# Nanobody mutations at the interface with a rhodanese domain-containing protein

The target is a rhodanese domain-containing protein from Chytriomycetaceae.

Target sequence, possibly one domain of the protein: MWSSQSAPTLEPEELADWMRDPSKKPNVDYLVVDVRDEDFIGGHISKALNVPSKDFHKDPSSFAAQLAAPKKVVFHCALSQVRGPKAANAYLRDVVAATGSNQQVYVLQGGFTSWQLRYGKDASLTENYDEELWKHNY

Starting nanobody (VHH), numbered sequentially along the chain: QVQLQESGGGLVQPGGSLRLSCAASGTTYGLLYMGWYRQAPGKERELVASIFLKWYKKYAESVEGRFTISRDNVKNTLYLQMNSLKPEDTAMYYCRDEDTESWGQGTQVTVSS

In silico complex, binder last:
Amino acid sequence: MWSSQSAPTLEPEELADWMRDPSKKPNVDYLVVDVRDEDFIGGHISKALNVPSKDFHKDPSSFAAQLAAPKKVVFHCALSQVRGPKAANAYLRDVVAATGSNQQVYVLQGGFTSWQLRYGKDASLTENYDEELWKHNY
Amino acid sequence: QVQLQESGGGLVQPGGSLRLSCAASGTTYGLLYMGWYRQAPGKERELVASIFLKWYKKYAESVEGRFTISRDNVKNTLYLQMNSLKPEDTAMYYCRDEDTESWGQGTQVTVSS
């Protein structure tokens, strides 16, 4: 019997702890999937894969092979209020449940806007950060 | 939940101008990523312009140079300035909060002599 549960949220601090743990490797232990579309600017979480939500939802299962390797997959968008949860839940339904995968799927709480407030200037955690963009608009 | 209300549509002659407004209200403020869409009779709804934050704007090819998207974060209002209007711009215009995927109810623009 399968469940249509929604993906749980993950606190930014917990993801940062995974990223700082030398025993945990990107795309082996975890992968961050950033589903921002035209708003994928101003920086991103280190080693995140950008899969624009508009492309993802055309066929979520077509991304199964690309996202299959890590034990944990963390989806987010700018705010993680709609696009991030929607993508995570589609992946759970169309990939994880459909293939019987043991992957754990999360939504990063607060999205990139929350992440950059605390970790934007930490080059080990955030790539291509544009502080001026965020200072003047958020 | 964000609520979006468009205004400013109407009947205008070719070559004329209109300014559409989209007032945002509800429990969510600081909307980051917004767009204007339009739907002509018998056609699919299409993106006209989008804005992320203050400066990151994108336009449909058919309106570039004639339309300008902007926002006022104090009033929580999105604008579409439409100049040099053509009959093919006739459509129902909708604003959308791209972050929450919420739609307004639309405002009609009719360009006719």

All structures and binding effects described here are computed, not measured.

## CDR side chains around target D39 and I41

Step 1 makes D99G in binder CDR3, which in silico should lower affinity for the target. D99 forms a salt bridge with target R83 and rests against target L79, although it also lies near the like charge of target D39. Glycine removes the side chain and loosens the backbone, and the variant has no reliable modelled pose. The salt bridge and packing may be worth more than relief from the repulsion.

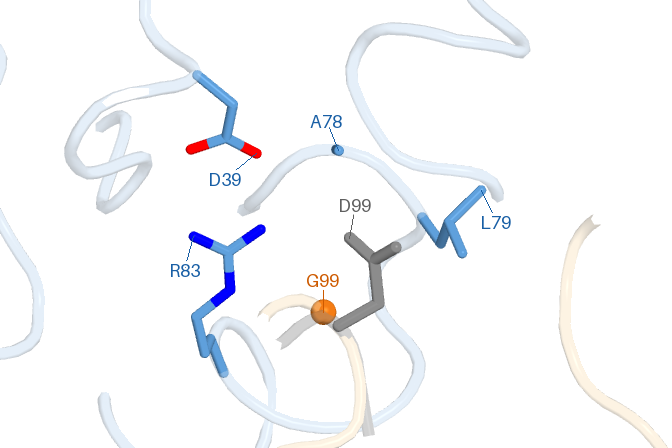
D99G near target D39, L79 and R83, with the old side chain in gray, the new one in orange and target residues in blue. These views use one predicted model apiece and draw its polar contacts as dashes; the discussion ignores those that don't recur across predictions.

In step 2, the F52W variant is expected to lose affinity. F52, in CDR2, lays its ring against target D39 and I41. Tryptophan keeps the aromatic character but is bulkier, and the space may not accommodate a second ring. The complex is too uncertain to confirm a clash.

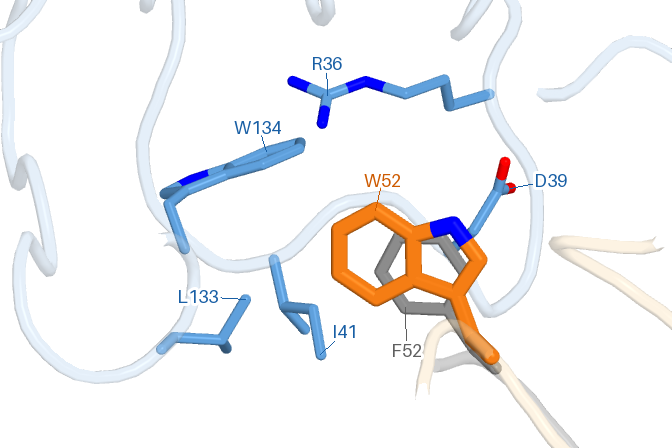
F52W with target D39, I41, L133 and W134.

Against the working design, Y33R in step 3 is predicted to give a poorer binder. The CDR1 tyrosine sits against target E38, D39 and R83. Arginine could in principle pair with the two acids, but it replaces a rigid ring with a flexible chain and may bring positive charge close to R83. No convincing binding mode emerges.

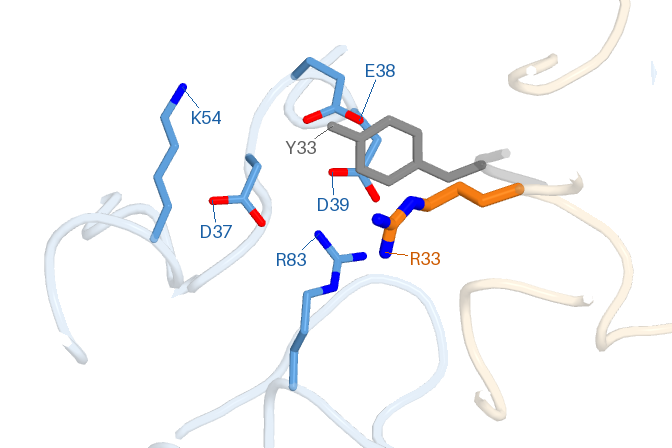
Y33R with target E38, D39 and R83.

Step 4 tests Y33V, whose computed affinity comes out behind that of the working design. Valine is probably too short to cover the target residues that tyrosine reaches, though its own contacts cannot be assigned with confidence. Together with step 3, this suggests that the ring's shape matters more than positive charge or hydrophobicity alone.

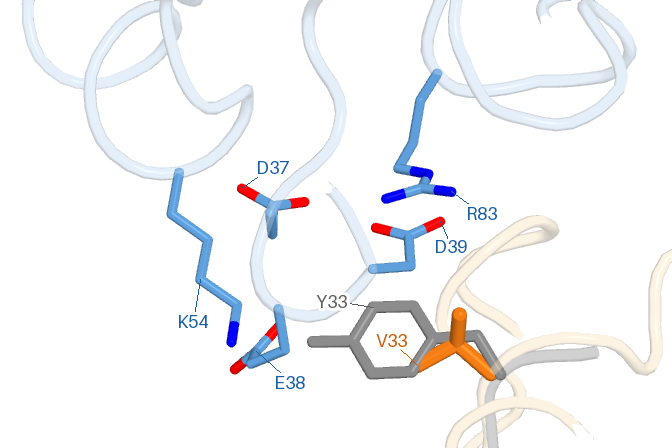
Y33V beside target E38, D39 and R83.

Versus the working design, the L53P variant of step 5 is probably the weaker binder. L53, in CDR2, touches L133 and N137 near the target's C-terminus. Proline has less reach, lacks a backbone NH and could reshape the loop. With the pose unresolved, these effects cannot be separated.

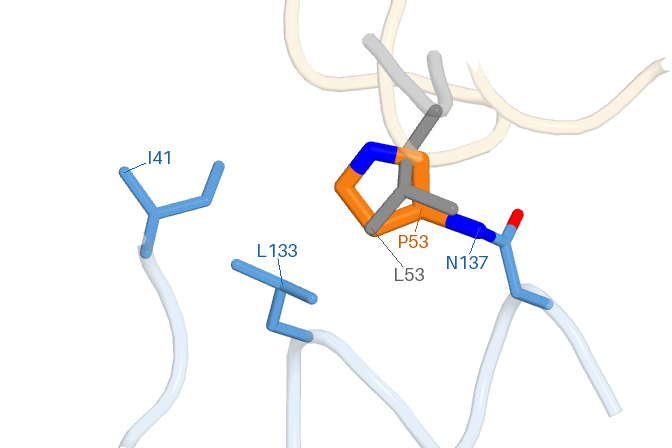
L53P with target I41, L133 and N137.

With Y56D in step 6, the nanobody is predicted to bind less readily. Y56, also in CDR2, covers the hydrophobic side chain of target I41. A short, charged aspartate is a poor partner for such a surface, which is a plausible explanation, although the model cannot place this variant reliably.

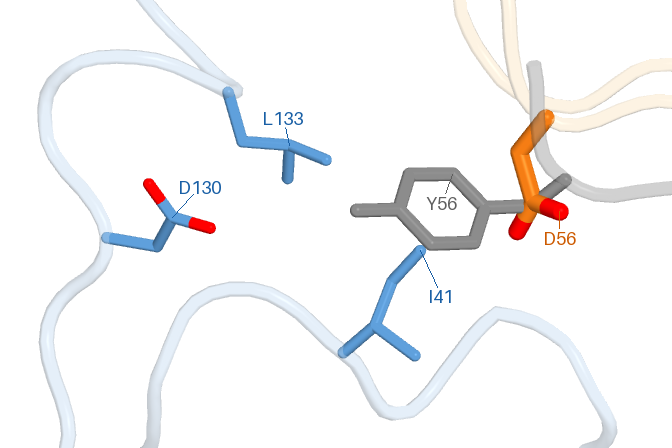
Y56D with target I41, D130 and L133.

Step 7 combines F52L/L53I, which in silico should reduce affinity. Both binder positions stay hydrophobic, but 52 loses the flat ring that meets target D39 and I41, and 53 gains a branch next to the backbone where leucine meets target L133 and N137. The docking becomes uncertain, and neither mutation can be singled out as the cause.

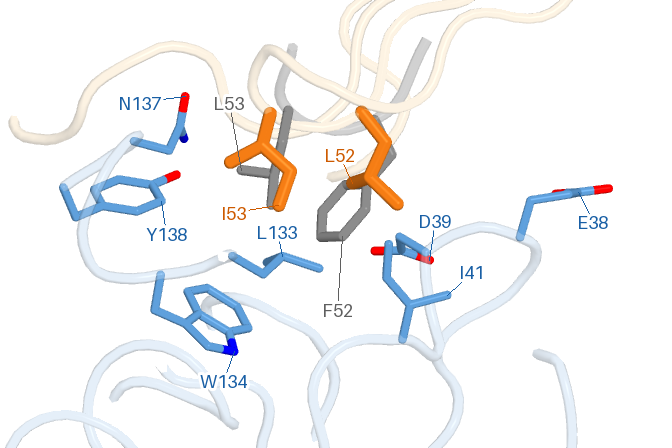
F52L/L53I with target D39, I41, L133 and N137.

In step 8, the D99S variant is expected to lose affinity. Serine can form hydrogen bonds but cannot replace the salt bridge to target R83, and again no dependable pose results. Since serine is less flexible than glycine and also falls short, the missing acid is a likely common factor. The starting sequence remains the working design.

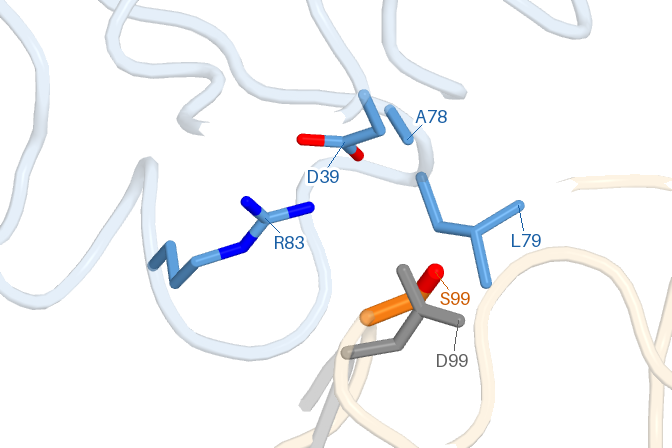
D99S beside target D39, L79 and R83.

## CDR3 and the surface around target R83

Against the working design, E98P in step 9 is predicted to give a better binder, and it is carried forward. E98, in CDR3, only grazes target R83. P98 instead nestles against target E38 and accepts a backbone hydrogen bond from R83. Proline may steady the loop while removing a negative charge near an acidic patch.

Target E38 also gains a hydrogen bond from binder framework residue Y37 and a salt bridge with binder R96. Elsewhere in the binder, F52 leaves target D39 and takes over the target L133 contact from L53, while Y33 leaves target R83. The predicted benefit may therefore reflect a wider reseating of the interface.

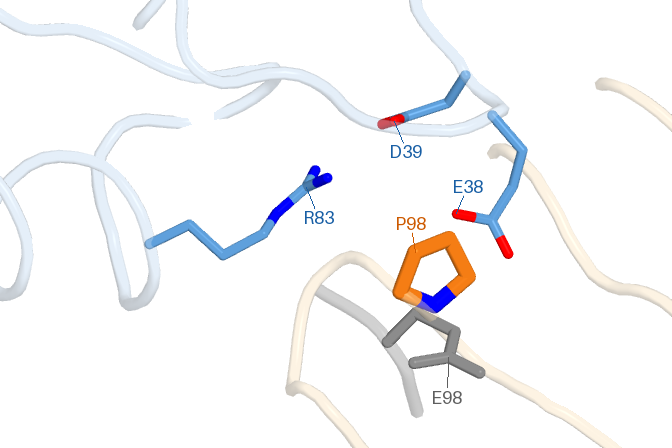
E98P with target E38, D39 and R83.

Step 10 adds D99E, whose computed affinity comes out about even with that of the working design. Glutamate preserves the salt bridge to target R83 and the contact with target L79, and adds a hydrogen bond to the backbone of target Q81. It remains close to the negative charge of target D39. The extra bond brings no clear predicted gain, and the mutation is not adopted at this step.

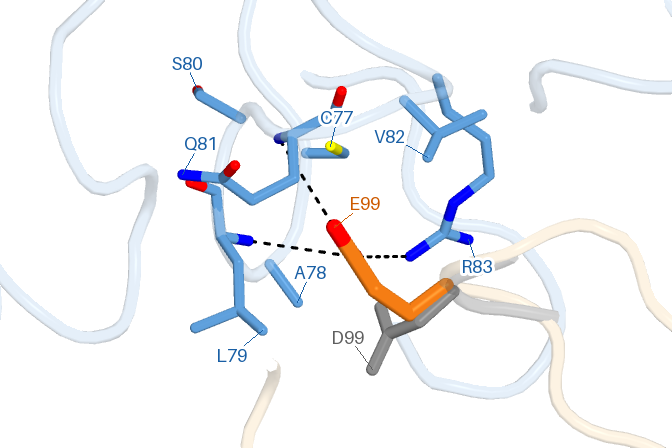
D99E with target L79, Q81 and R83.

Versus the working design, the T28I/D99E variant of step 11 is probably the stronger binder, and both mutations are kept. E99 holds its contacts with target L79 and R83, still near D39, and this time hydrogen-bonds to the backbone of target A78. Binder L53 picks up target L133 and W134, while binder K54 loses its backbone hydrogen bond to target N137.

Neither threonine nor isoleucine at CDR1 position 28 touches the target consistently. Because D99E alone is about neutral, T28I appears to contribute, either by itself or in combination, but the contacts do not show how.

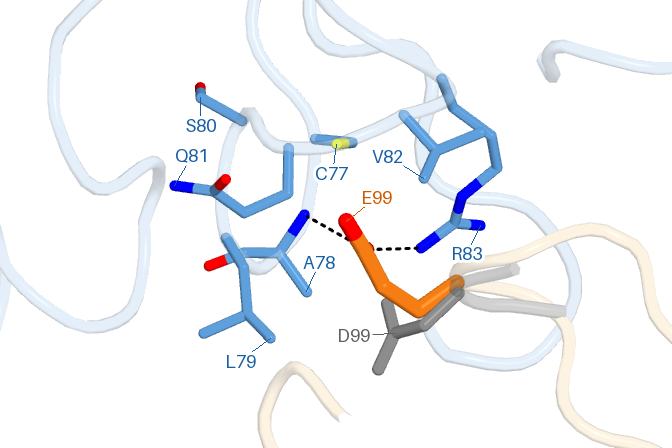
D99E with target A78, L79 and R83.

## Side chains facing target I41, L79 and V82

With Y33Q/Y56F in step 12, the nanobody is predicted to bind far less readily. In the working design, Y33 spans target E38, D39 and I41, whereas Q33 reaches only the two acids. F56 preserves the packing of Y56 on target I41 and L133. In CDR3, P98 loses target D39 and T100 loses target V82. The missing ring at 33 is a plausible cause, in line with steps 3 and 4, but loss of the hydroxyl at 56 is not tested separately.

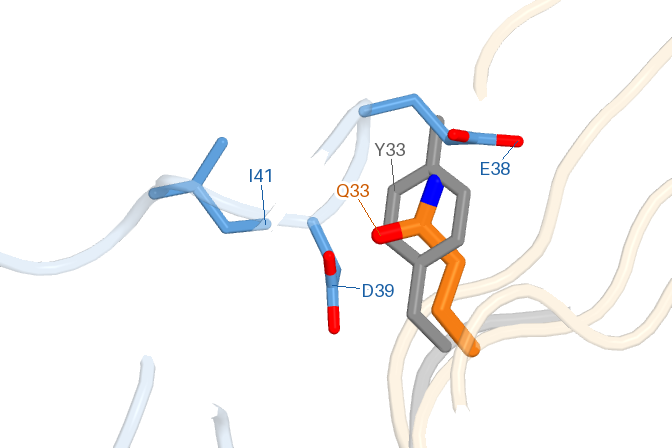
Y33Q with target E38, D39 and I41.

Step 13 introduces T100F, which in silico should lower affinity. T100, in CDR3, lies against target V82, but phenylalanine settles on target L79 instead. Several other contacts shift: binder E101 meets V82, and binder K54 and E99 gain hydrogen bonds to target N137 and Q81, respectively. Meanwhile, binder Y29 loses its packing on Q81, and binder L53 loses target L133 and W134. The new ring may favor an arrangement that sacrifices more useful packing than it adds.

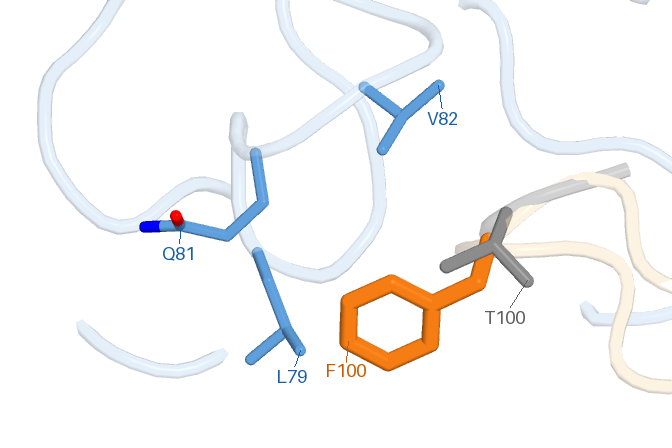
T100F with target L79, Q81 and V82.

In step 14, the L32D variant is expected to lose a great deal of affinity. L32, in CDR1, fits against target L79, T113 and Y138. Aspartate only brushes the first two and loses Y138, and binder P98 comes away from target E38 and D39. New contacts from binder W55 to target L133 and from binder E99 to the target Q81 backbone do not compensate. A charge is probably costly on this largely nonpolar patch, where it would shed water without finding a partner.

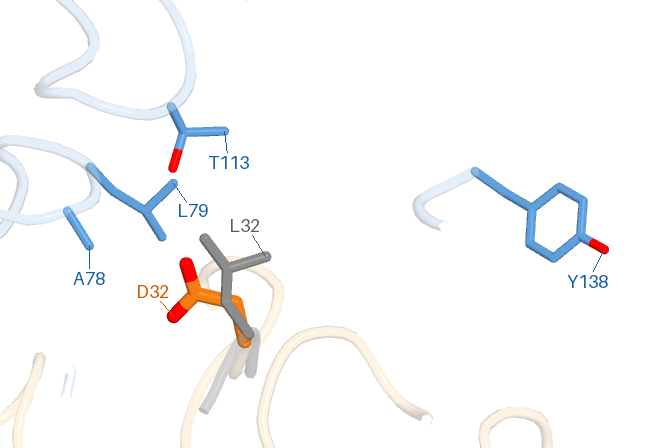
L32D with target L79, T113 and Y138.

## CDR3 beside target V82 and K86

Against the working design, T100Y in step 15 is predicted to give a better binder, and it is adopted. Tyrosine stays on target V82, as threonine does, and offers it a broader surface. Binder E101 gains packing on target K86, while binder L53 loses target L133. The contrast with T100F shows that a ring alone is insufficient in these models. The hydroxyl may favor the placement on V82, although no hydrogen bond from it is evident.

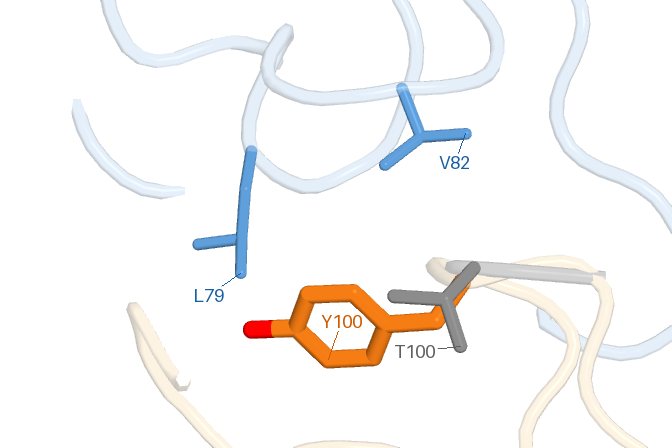
T100Y with target L79 and V82.

Step 16 tests E101V, whose computed affinity comes out behind that of the working design. Binder E101 forms a salt bridge with target K86 and a hydrogen bond with target S53, and lies along R83 and K86. Valine keeps only the contact with R83. Binder E99 gains a hydrogen bond to the target V82 backbone, but this apparently cannot replace an acid on a basic surface. E101 is retained.

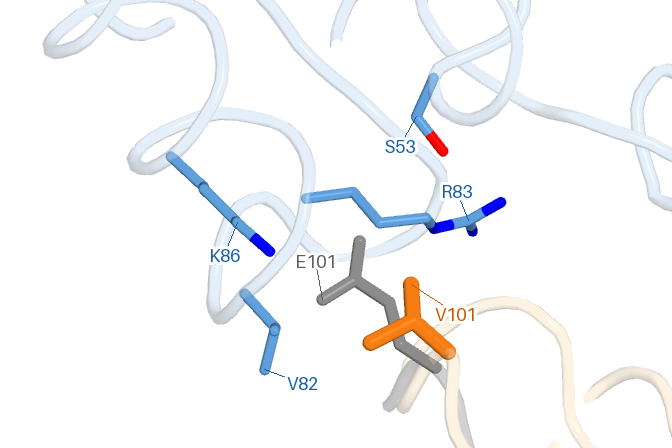
E101V with target S53, R83 and K86.

## The resulting interface

The best design overall is that of step 15, carrying T28I/E98P/D99E/T100Y. It is predicted to bind far better than the starting nanobody, with moderate confidence in the modelled interface.

Final sequence: QVQLQESGGGLVQPGGSLRLSCAASGTIYGLLYMGWYRQAPGKERELVASIFLKWYKKYAESVEGRFTISRDNVKNTLYLQMNSLKPEDTAMYYCRDPEYESWGQGTQVTVSS

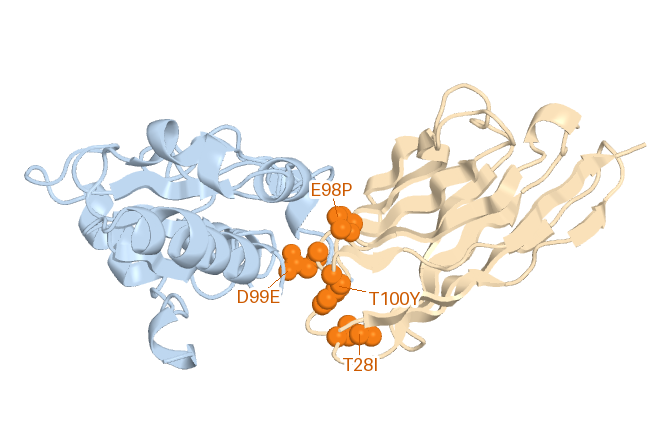
The final complex, with the target in pale blue, the binder in pale orange and side chains that differ from the start as orange spheres.

The predictions favor a CDR3 that matches the target's charges. Binder position 99 calls for an acid facing target R83, despite nearby D39, and position 101 for glutamate facing target K86 and S53. Proline at 98 fits against target E38 and D39, and accompanies the engagement of E38 by binder Y37 and R96. At 100, tyrosine on target V82 is preferred to threonine or phenylalanine. Isoleucine at 28 is supported only alongside E99 and has no evident contact role.

In CDR1 and CDR2, the predictions favor closely fitted nonpolar and aromatic side chains. Binder L32 meets target L79 and Y138, Y33 spans target E38, D39 and I41, and F52, L53 and Y56 together cover target I41, L133, W134 and Y138. The models argue against aspartate at 32 or 56, replacing the ring at 33, enlarging the ring at 52, placing proline at 53, and removing the acid at 99 or 101.